The target is M29L, a protein from Leporipoxvirus, and the sequence shown may be a single domain of it. Its binding site is formed by helices and the stretch of strand and loop that ends the chain.

Target sequence: MDPINTLWHNALSSGNAAVSETKPIFGDTIKYEKIVSWQTKNPCTVLNEYCQITFREWSINVTRAGQSHSPTFTAVVTVSGYSFKSATGSNKKEARKNAAKEAMDVILKHVVIKF

The starting design is an 81-residue minibinder: SMSVEELARAAERELEEMAAKFGNSWFFNERVVRQFRAAIESYRRSGDPEGLRELLEKLKRVRKEGERLQRELERRRREAQ

Co-folded model of the target and the binder:
Amino acid sequence: MDPINTLWHNALSSGNAAVSETKPIFGDTIKYEKIVSWQTKNPCTVLNEYCQITFREWSINVTRAGQSHSPTFTAVVTVSGYSFKSATGSNKKEARKNAAKEAMDVILKHVVIKF
Amino acid sequence: SMSVEELARAAERELEEMAAKFGNSWFFNERVVRQFRAAIESYRRSGDPEGLRELLEKLKRVRKEGERLQRELERRRREAQ
């Protein structure tokens, strides 16, 4: 048994009355090999794969702003009802990639890594 | 054969070198480093040299993969110029 995973789960269980509302939102167990494979992929592809393996619903909403000749696109990722920090880009594709990167940077700080 | 303390020191050195080498990459971010560090300490406290040997081998495999990933990312950066 992996002691790190055990300590993490015990912390959640032992404090459930006091910390039940503070449990990690993105505490999914992800195989380390999967995280390695993600390092070289487009962040949007990575976000999609994460949501597929964890059975989470997700969306990216893109809005346009600024001057017509120099628009700024803003994207927000939502996963399981949680909206991440927005990101911008010079086009929709870039904004989506930046927002997906932002979301995955946060998610990967909370997952339980299975080695 | 190495002692538990020698194995733990070897694993800690490898972990520290890898943390410096790979920085904040997703595959070796602060979460990964903390999980490895906690495992090393757990095996050290329980006196489990076999667990430490297995963990050290895992770190070495991850290091090989990390070096391959760095070469691939560098290659892609050059191609995007």

All structures and binding effects here are computed, and none is measured.

Problem: With L73H, would the binder be expected to hold the target more firmly?

Solution: No, less firmly, so the starting sequence remains the working design. L73, in the binder's third helix, rests against target T40. The variant, with its more polar histidine, cannot be placed reliably on the target, so contacts offer no explanation.

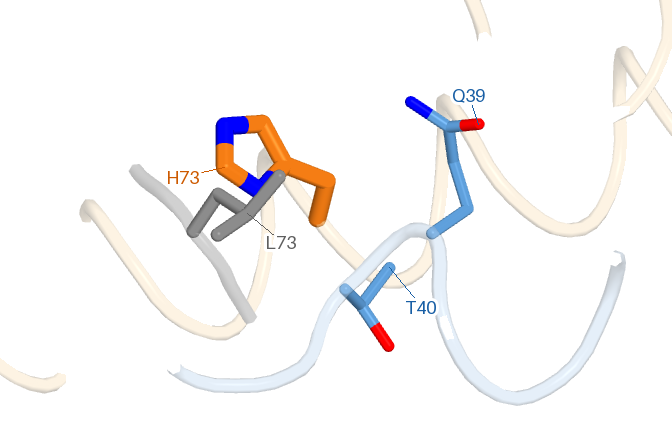
L73H is shown near target Q39 and T40, with the old side chain gray, the new one orange and target residues blue. The close-ups each come from a single predicted structure, whose polar contacts are dashed; some don't hold up in repeat predictions, and the text doesn't count them.

Problem: Suppose we can afford only variants that improve binding. Does W26L/E65D qualify?

Solution: It doesn't; predicted binding goes down. The binder's loop residue W26 lies against target W38, Q39, V46, K101, M104 and L108 and hydrogen-bonds to D105, while its third-helix E65 touches target V36. Both replacements are smaller, but no dependable complex emerges, and neither can be blamed alone.

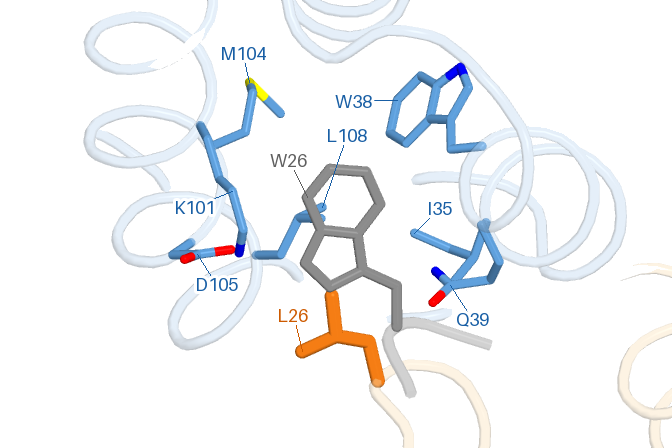
W26L is shown among target W38, Q39, K101, M104, D105 and L108.

Problem: Is binding lost with R31N?

Solution: No, a large gain is predicted, and R31N enters the working design. In the binder's second helix, arginine touches target K109 and hydrogen-bonds to the backbone of V111. Asparagine does both and also bonds to the backbone of target L108, suggesting that its short amide fits this exposed main chain. Elsewhere, binder Q35 gains a bond to the target's V111 backbone, binder F36 meets target Y32, and binder K58 forms a salt bridge with target E33.

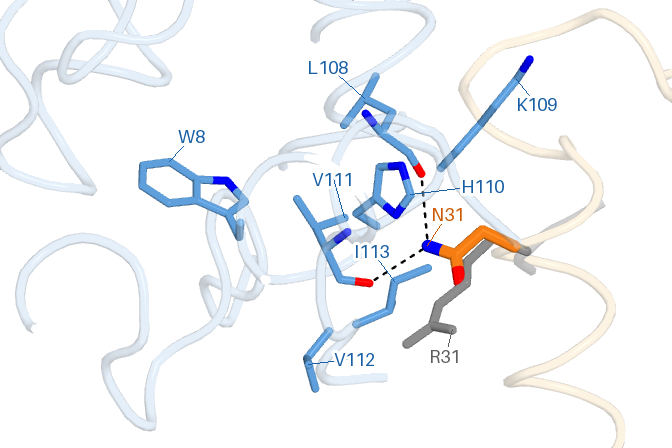
R31N is shown beside target L108, K109 and V111.

Problem: Does N31V compromise binding relative to the working design?

Solution: Yes, predicted binding falls sharply, and N31 stays. Valine still touches target K109, but its side chain cannot hydrogen-bond, and the links to the target backbone at L108 and V111 disappear, which probably explains the fall. Binder N29 also loses its bond to target L108, and binder W26 its packing against target Q39 and P43.

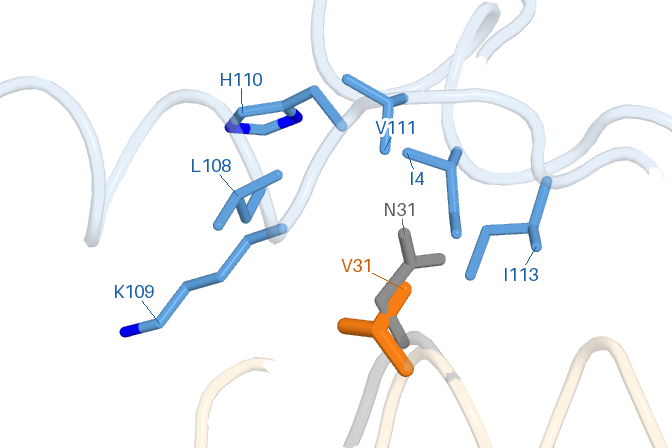
N31V is shown beside target L108, K109 and V111.

Problem: Does the K58L/L69I variant bind less or more avidly than the working design?

Solution: More avidly, by prediction, and both third-helix substitutions are carried forward. L58 trades lysine's salt bridge with target E33 for contact with the target's Y32 and F115 rings. I69 meets target Q39 and T40 as leucine does, and binder R76 gains a bond to the target's T40 backbone. Covering aromatic surface may be worth more than the salt bridge, though neither substitution is tested alone.

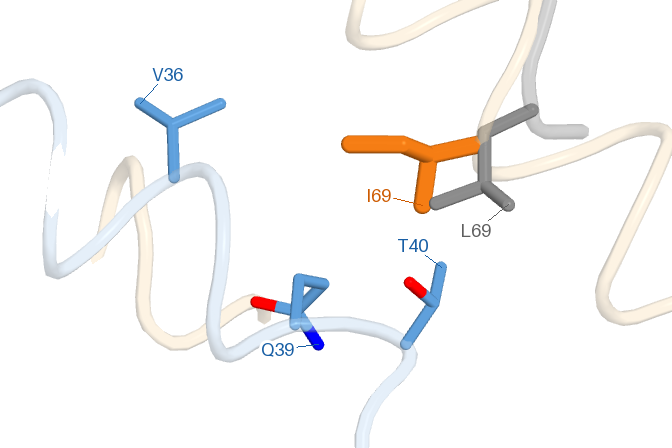
L69I is shown with target V36, Q39 and T40.

Problem: Would N31Y/F36I/V62W give the binder a firmer hold?

Solution: No, the modelled hold is far weaker, and the set is dropped. Y31 touches target K109 but lacks asparagine's bonds to the target backbone. In the second helix, I36 keeps target F115 and exchanges Y32 for W8; in the third, W62 extends from target Y32 to E33 and V36. The missing bonds are a likely cause, given N31V, but the other substitutions may contribute.

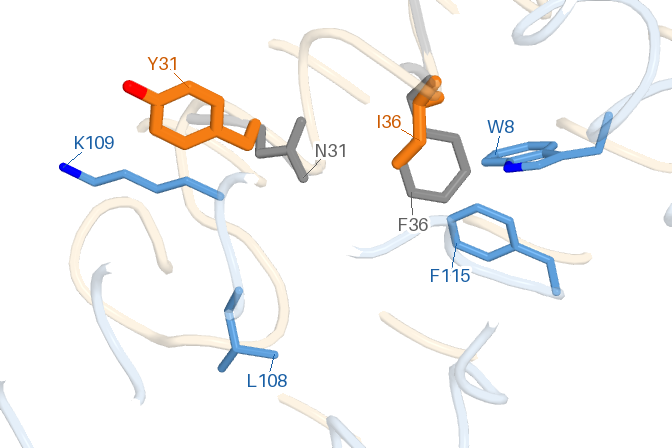
N31Y and F36I are shown with target W8, L108, K109 and F115, the old binder laid onto the new pose.

Problem: If only improved binders earn a place in the budget, does W26M qualify?

Solution: It doesn't; computed binding is flat, and W26 stays. Methionine keeps only target L108 from tryptophan's broad footprint, giving up the hydrogen bonds to target Q39 and D105. New contacts elsewhere, including a salt bridge from binder R61 to target E33, may compensate. A residue with many contacts is not necessarily irreplaceable.

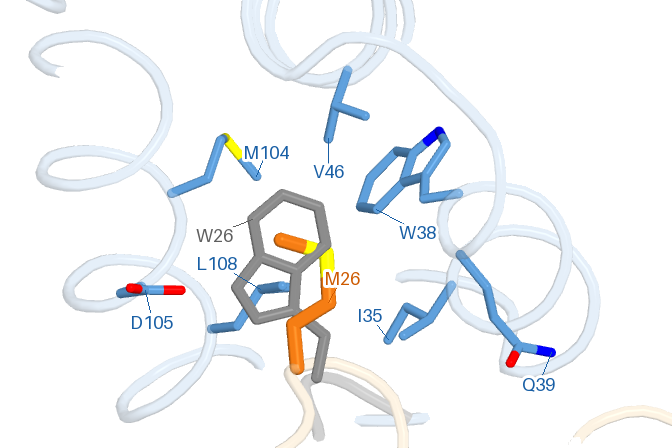
W26M is shown among target W38, Q39, V46, M104, D105 and L108.

Problem: Is binding lost with S25T?

Solution: No, it is predicted to be preserved, and the working design is unchanged. Serine and threonine at this binder loop position both only graze target Q39, so the added methyl group seems to have little to act on.

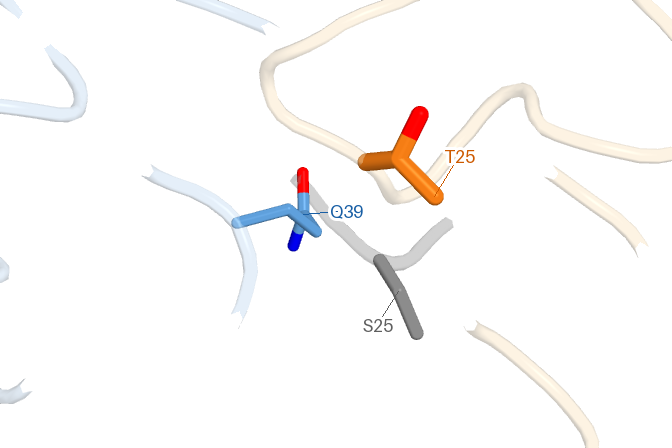
S25T is shown next to target Q39.

Problem: Does F36A/K60R/L73M compromise binding?

Solution: No, it roughly matches the working design in the prediction, and is not adopted. A36 keeps contact with target F115 but no longer reaches Y32. Binder position 60, in the third helix, has no lasting contact with either side chain, and M73 gives up a marginal touch on target T40. A large ring at binder position 36 appears dispensable, at least in this combination.

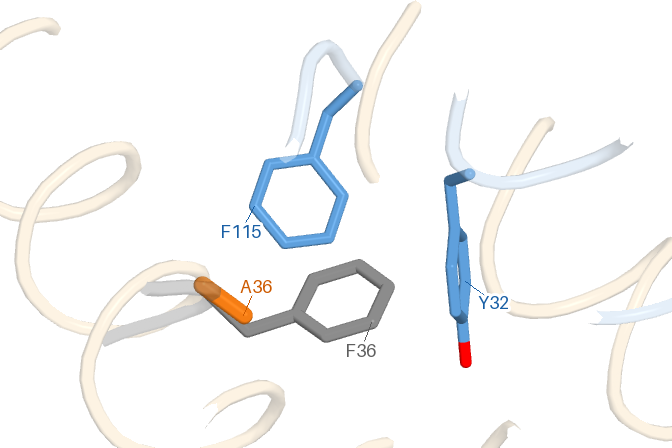
F36A is shown with target Y32 and F115.

Problem: Can you tell whether N29M/Q35Y/F36I binds less or more avidly?

Solution: Far less avidly, as modelled, so it is set aside. M29, in the binder's loop, leans on target L108 and K109 but loses the hydrogen bond to the L108 backbone. Y35, in the second helix, still lies against target I113 and F115, without glutamine's bonds to the backbone of V111 and I113. I36 loses steady contact, and binder N31 loses its bond to target V111. The thinned hydrogen-bond network plausibly matters, though no single substitution is isolated.

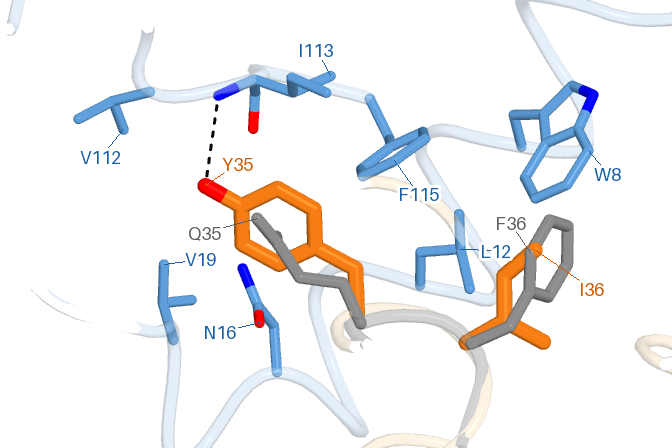
Q35Y and F36I are shown with target W8, V112, I113 and F115, the old binder laid onto the new pose.

Problem: With N31M, would the binder grip the target more firmly?

Solution: No, its predicted grip is much looser, and N31 is retained. Methionine keeps the contact with target K109 but makes neither bond to the backbone of L108 and V111. Valine, tyrosine and methionine differ widely in shape yet share this loss, which points to the amide as what counts.

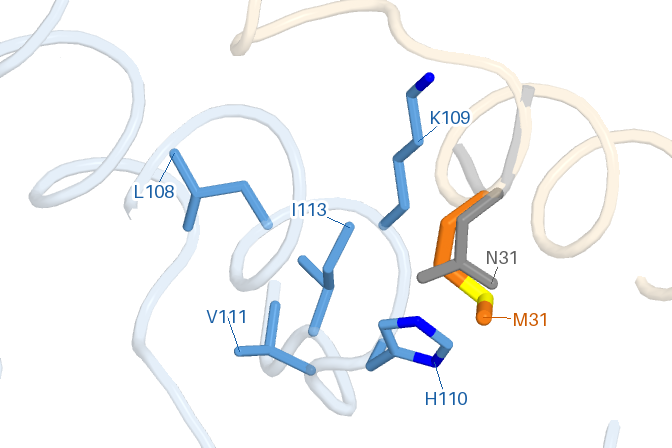
N31M is shown with target L108, K109 and V111, the old binder laid onto the new pose.

Problem: Our budget covers only gains in binding. Does F27Y/E72P qualify?

Solution: It doesn't; expected binding goes down, and neither is kept. In the binder's loop, Y27 adds packing against target Y32 and I35 but loses the backbone hydrogen bond with Q39. Binder position 72 makes no steady contact before or after, yet proline could distort the third helix, where R76 loses its bond to target T40. Either substitution could be responsible.

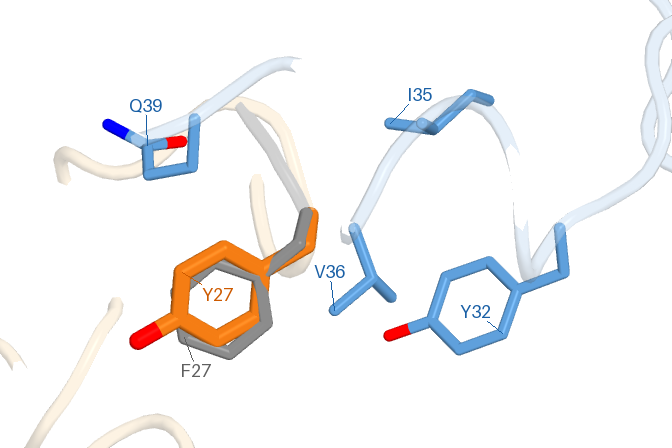
F27Y is shown among target Y32, I35, V36 and Q39.

Problem: Is binding lost with G23P/S25T/F36L?

Solution: No, a gain is predicted, and all three join the working design. In the binder's loop, P23 makes no steady contact, like the glycine it replaces, and T25 still just brushes target Q39. L36 keeps target F115 and releases Y32, while binder F27 picks up target I35. These contacts do not clearly explain the gain. S25T alone is about neutral, so a stiffer loop or a better fit for leucine may be at work.

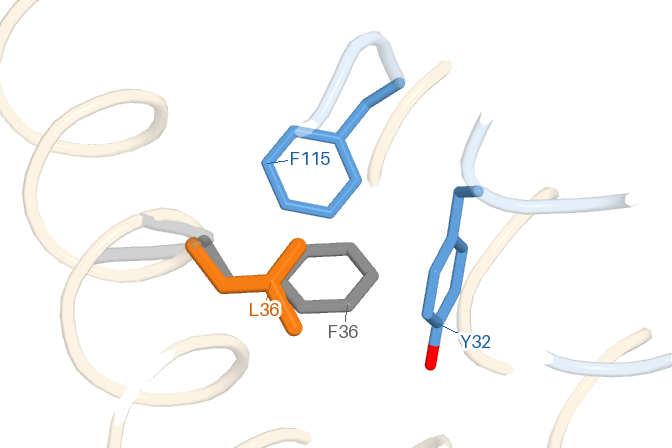
F36L is shown with target Y32 and F115.

Problem: Does L58F compromise binding relative to the working design?

Solution: No, the two are predicted to bind about equally, and L58 stays. Phenylalanine covers target Y32 and F115 as leucine does, and also reaches W8. Leucine seemingly supplies enough hydrophobic surface already.

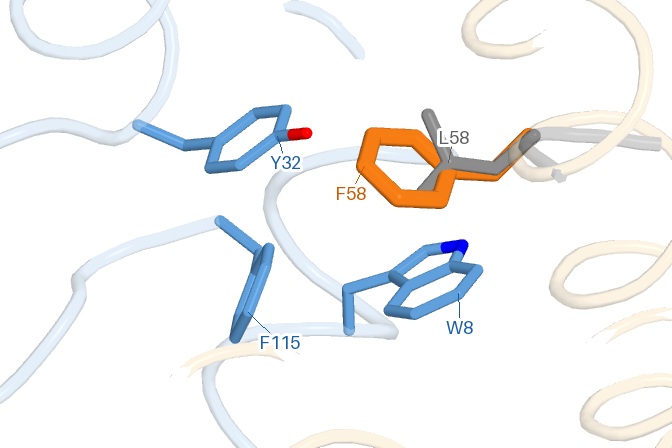
L58F is shown with target W8, Y32 and F115, the old binder laid onto the new pose.

Problem: Would you expect R34Q/Q35L/I69W to bind less or more avidly?

Solution: Much less avidly, by prediction, and it is discarded. In the working design, second-helix R34 skims target K109, Q35 bonds to the target backbone at V111 and I113, and I69 sits against target Q39 and T40. The variant has no trustworthy placement, so causes are conjecture: leucine cannot make glutamine's side-chain bonds, and tryptophan may be too bulky.

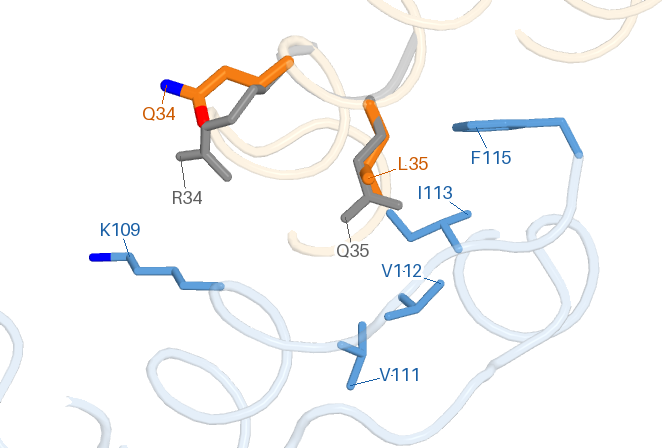
Q35L and R34Q are shown with target K109, V111, I113 and F115, the variant laid onto the earlier design's pose.

Problem: Would V62Y make the binder hold on more firmly?

Solution: No, the computed hold is about as firm as before, so V62 remains. Both side chains lie against target Y32 and V36, and the larger ring finds no new partner.

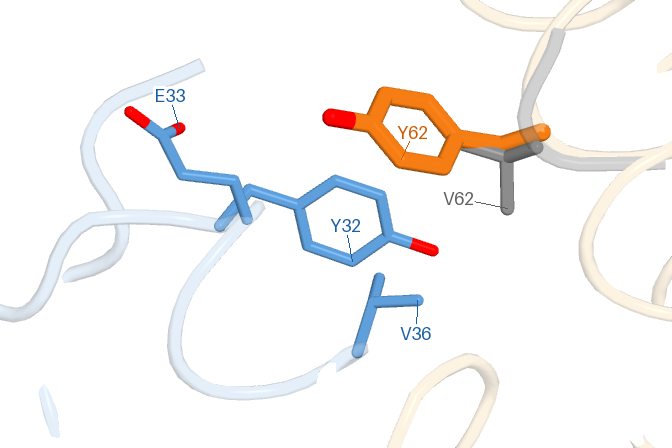
V62Y is shown with target Y32, E33 and V36.

Problem: If we pay only for stronger binding, does V32E/R34A qualify?

Solution: It doesn't; predicted binding declines, and the pair is left out. In the binder's second helix, E32 touches target Y32 and I113 as valine does, while A34 loses a faint contact with target K109. Hydrogen bonds from binder F27 to target Q39 and from binder N29 to target L108 also vanish. A charge against largely nonpolar surface may be costly, though R34A cannot be excluded.

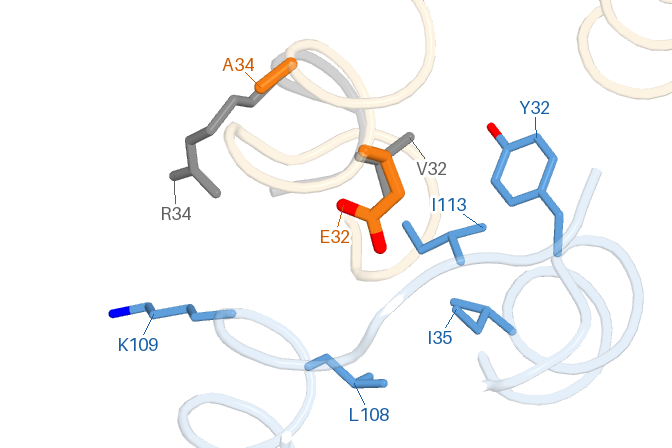
V32E and R34A are shown with target Y32, I35, L108, K109 and I113.

The best design overall carries G23P/S25T/R31N/F36L/K58L/L69I. Its interface is modelled with confidence, and it is predicted to bind far better than the start.

Final sequence: SMSVEELARAAERELEEMAAKFPNTWFFNENVVRQLRAAIESYRRSGDPEGLRELLELLKRVRKEGERIQRELERRRREAQ

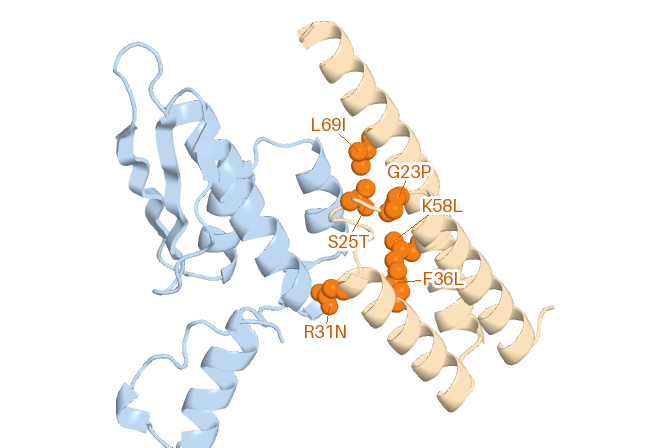
The whole final complex is shown with the target pale blue, the binder pale orange and the side chains that differ from the start as orange spheres.

The predictions favor, above all, binder amides that hydrogen-bond to the target backbone at L108, V111 and I113. The evidence is strongest for N31, which is tested alone; support for N29 and Q35 comes from combined substitutions. They also favor moderate hydrophobic side chains, the binder's V32, L36, L58 and V62, over the target patch of Y32, V36, I113 and F115. Aromatic rings at binder positions 58 and 62 bring no clear benefit.

The binder's W26 and F27 cover the target helices around Q39, although methionine is tolerated at 26, and its I69 and R76 extend the interface to target T40. The predictions argue against replacing the amides with hydrophobic or aromatic residues and, more tentatively, against a charge at binder position 32 or a proline inside the third helix, whereas proline at loop position 23 is part of a favored combination.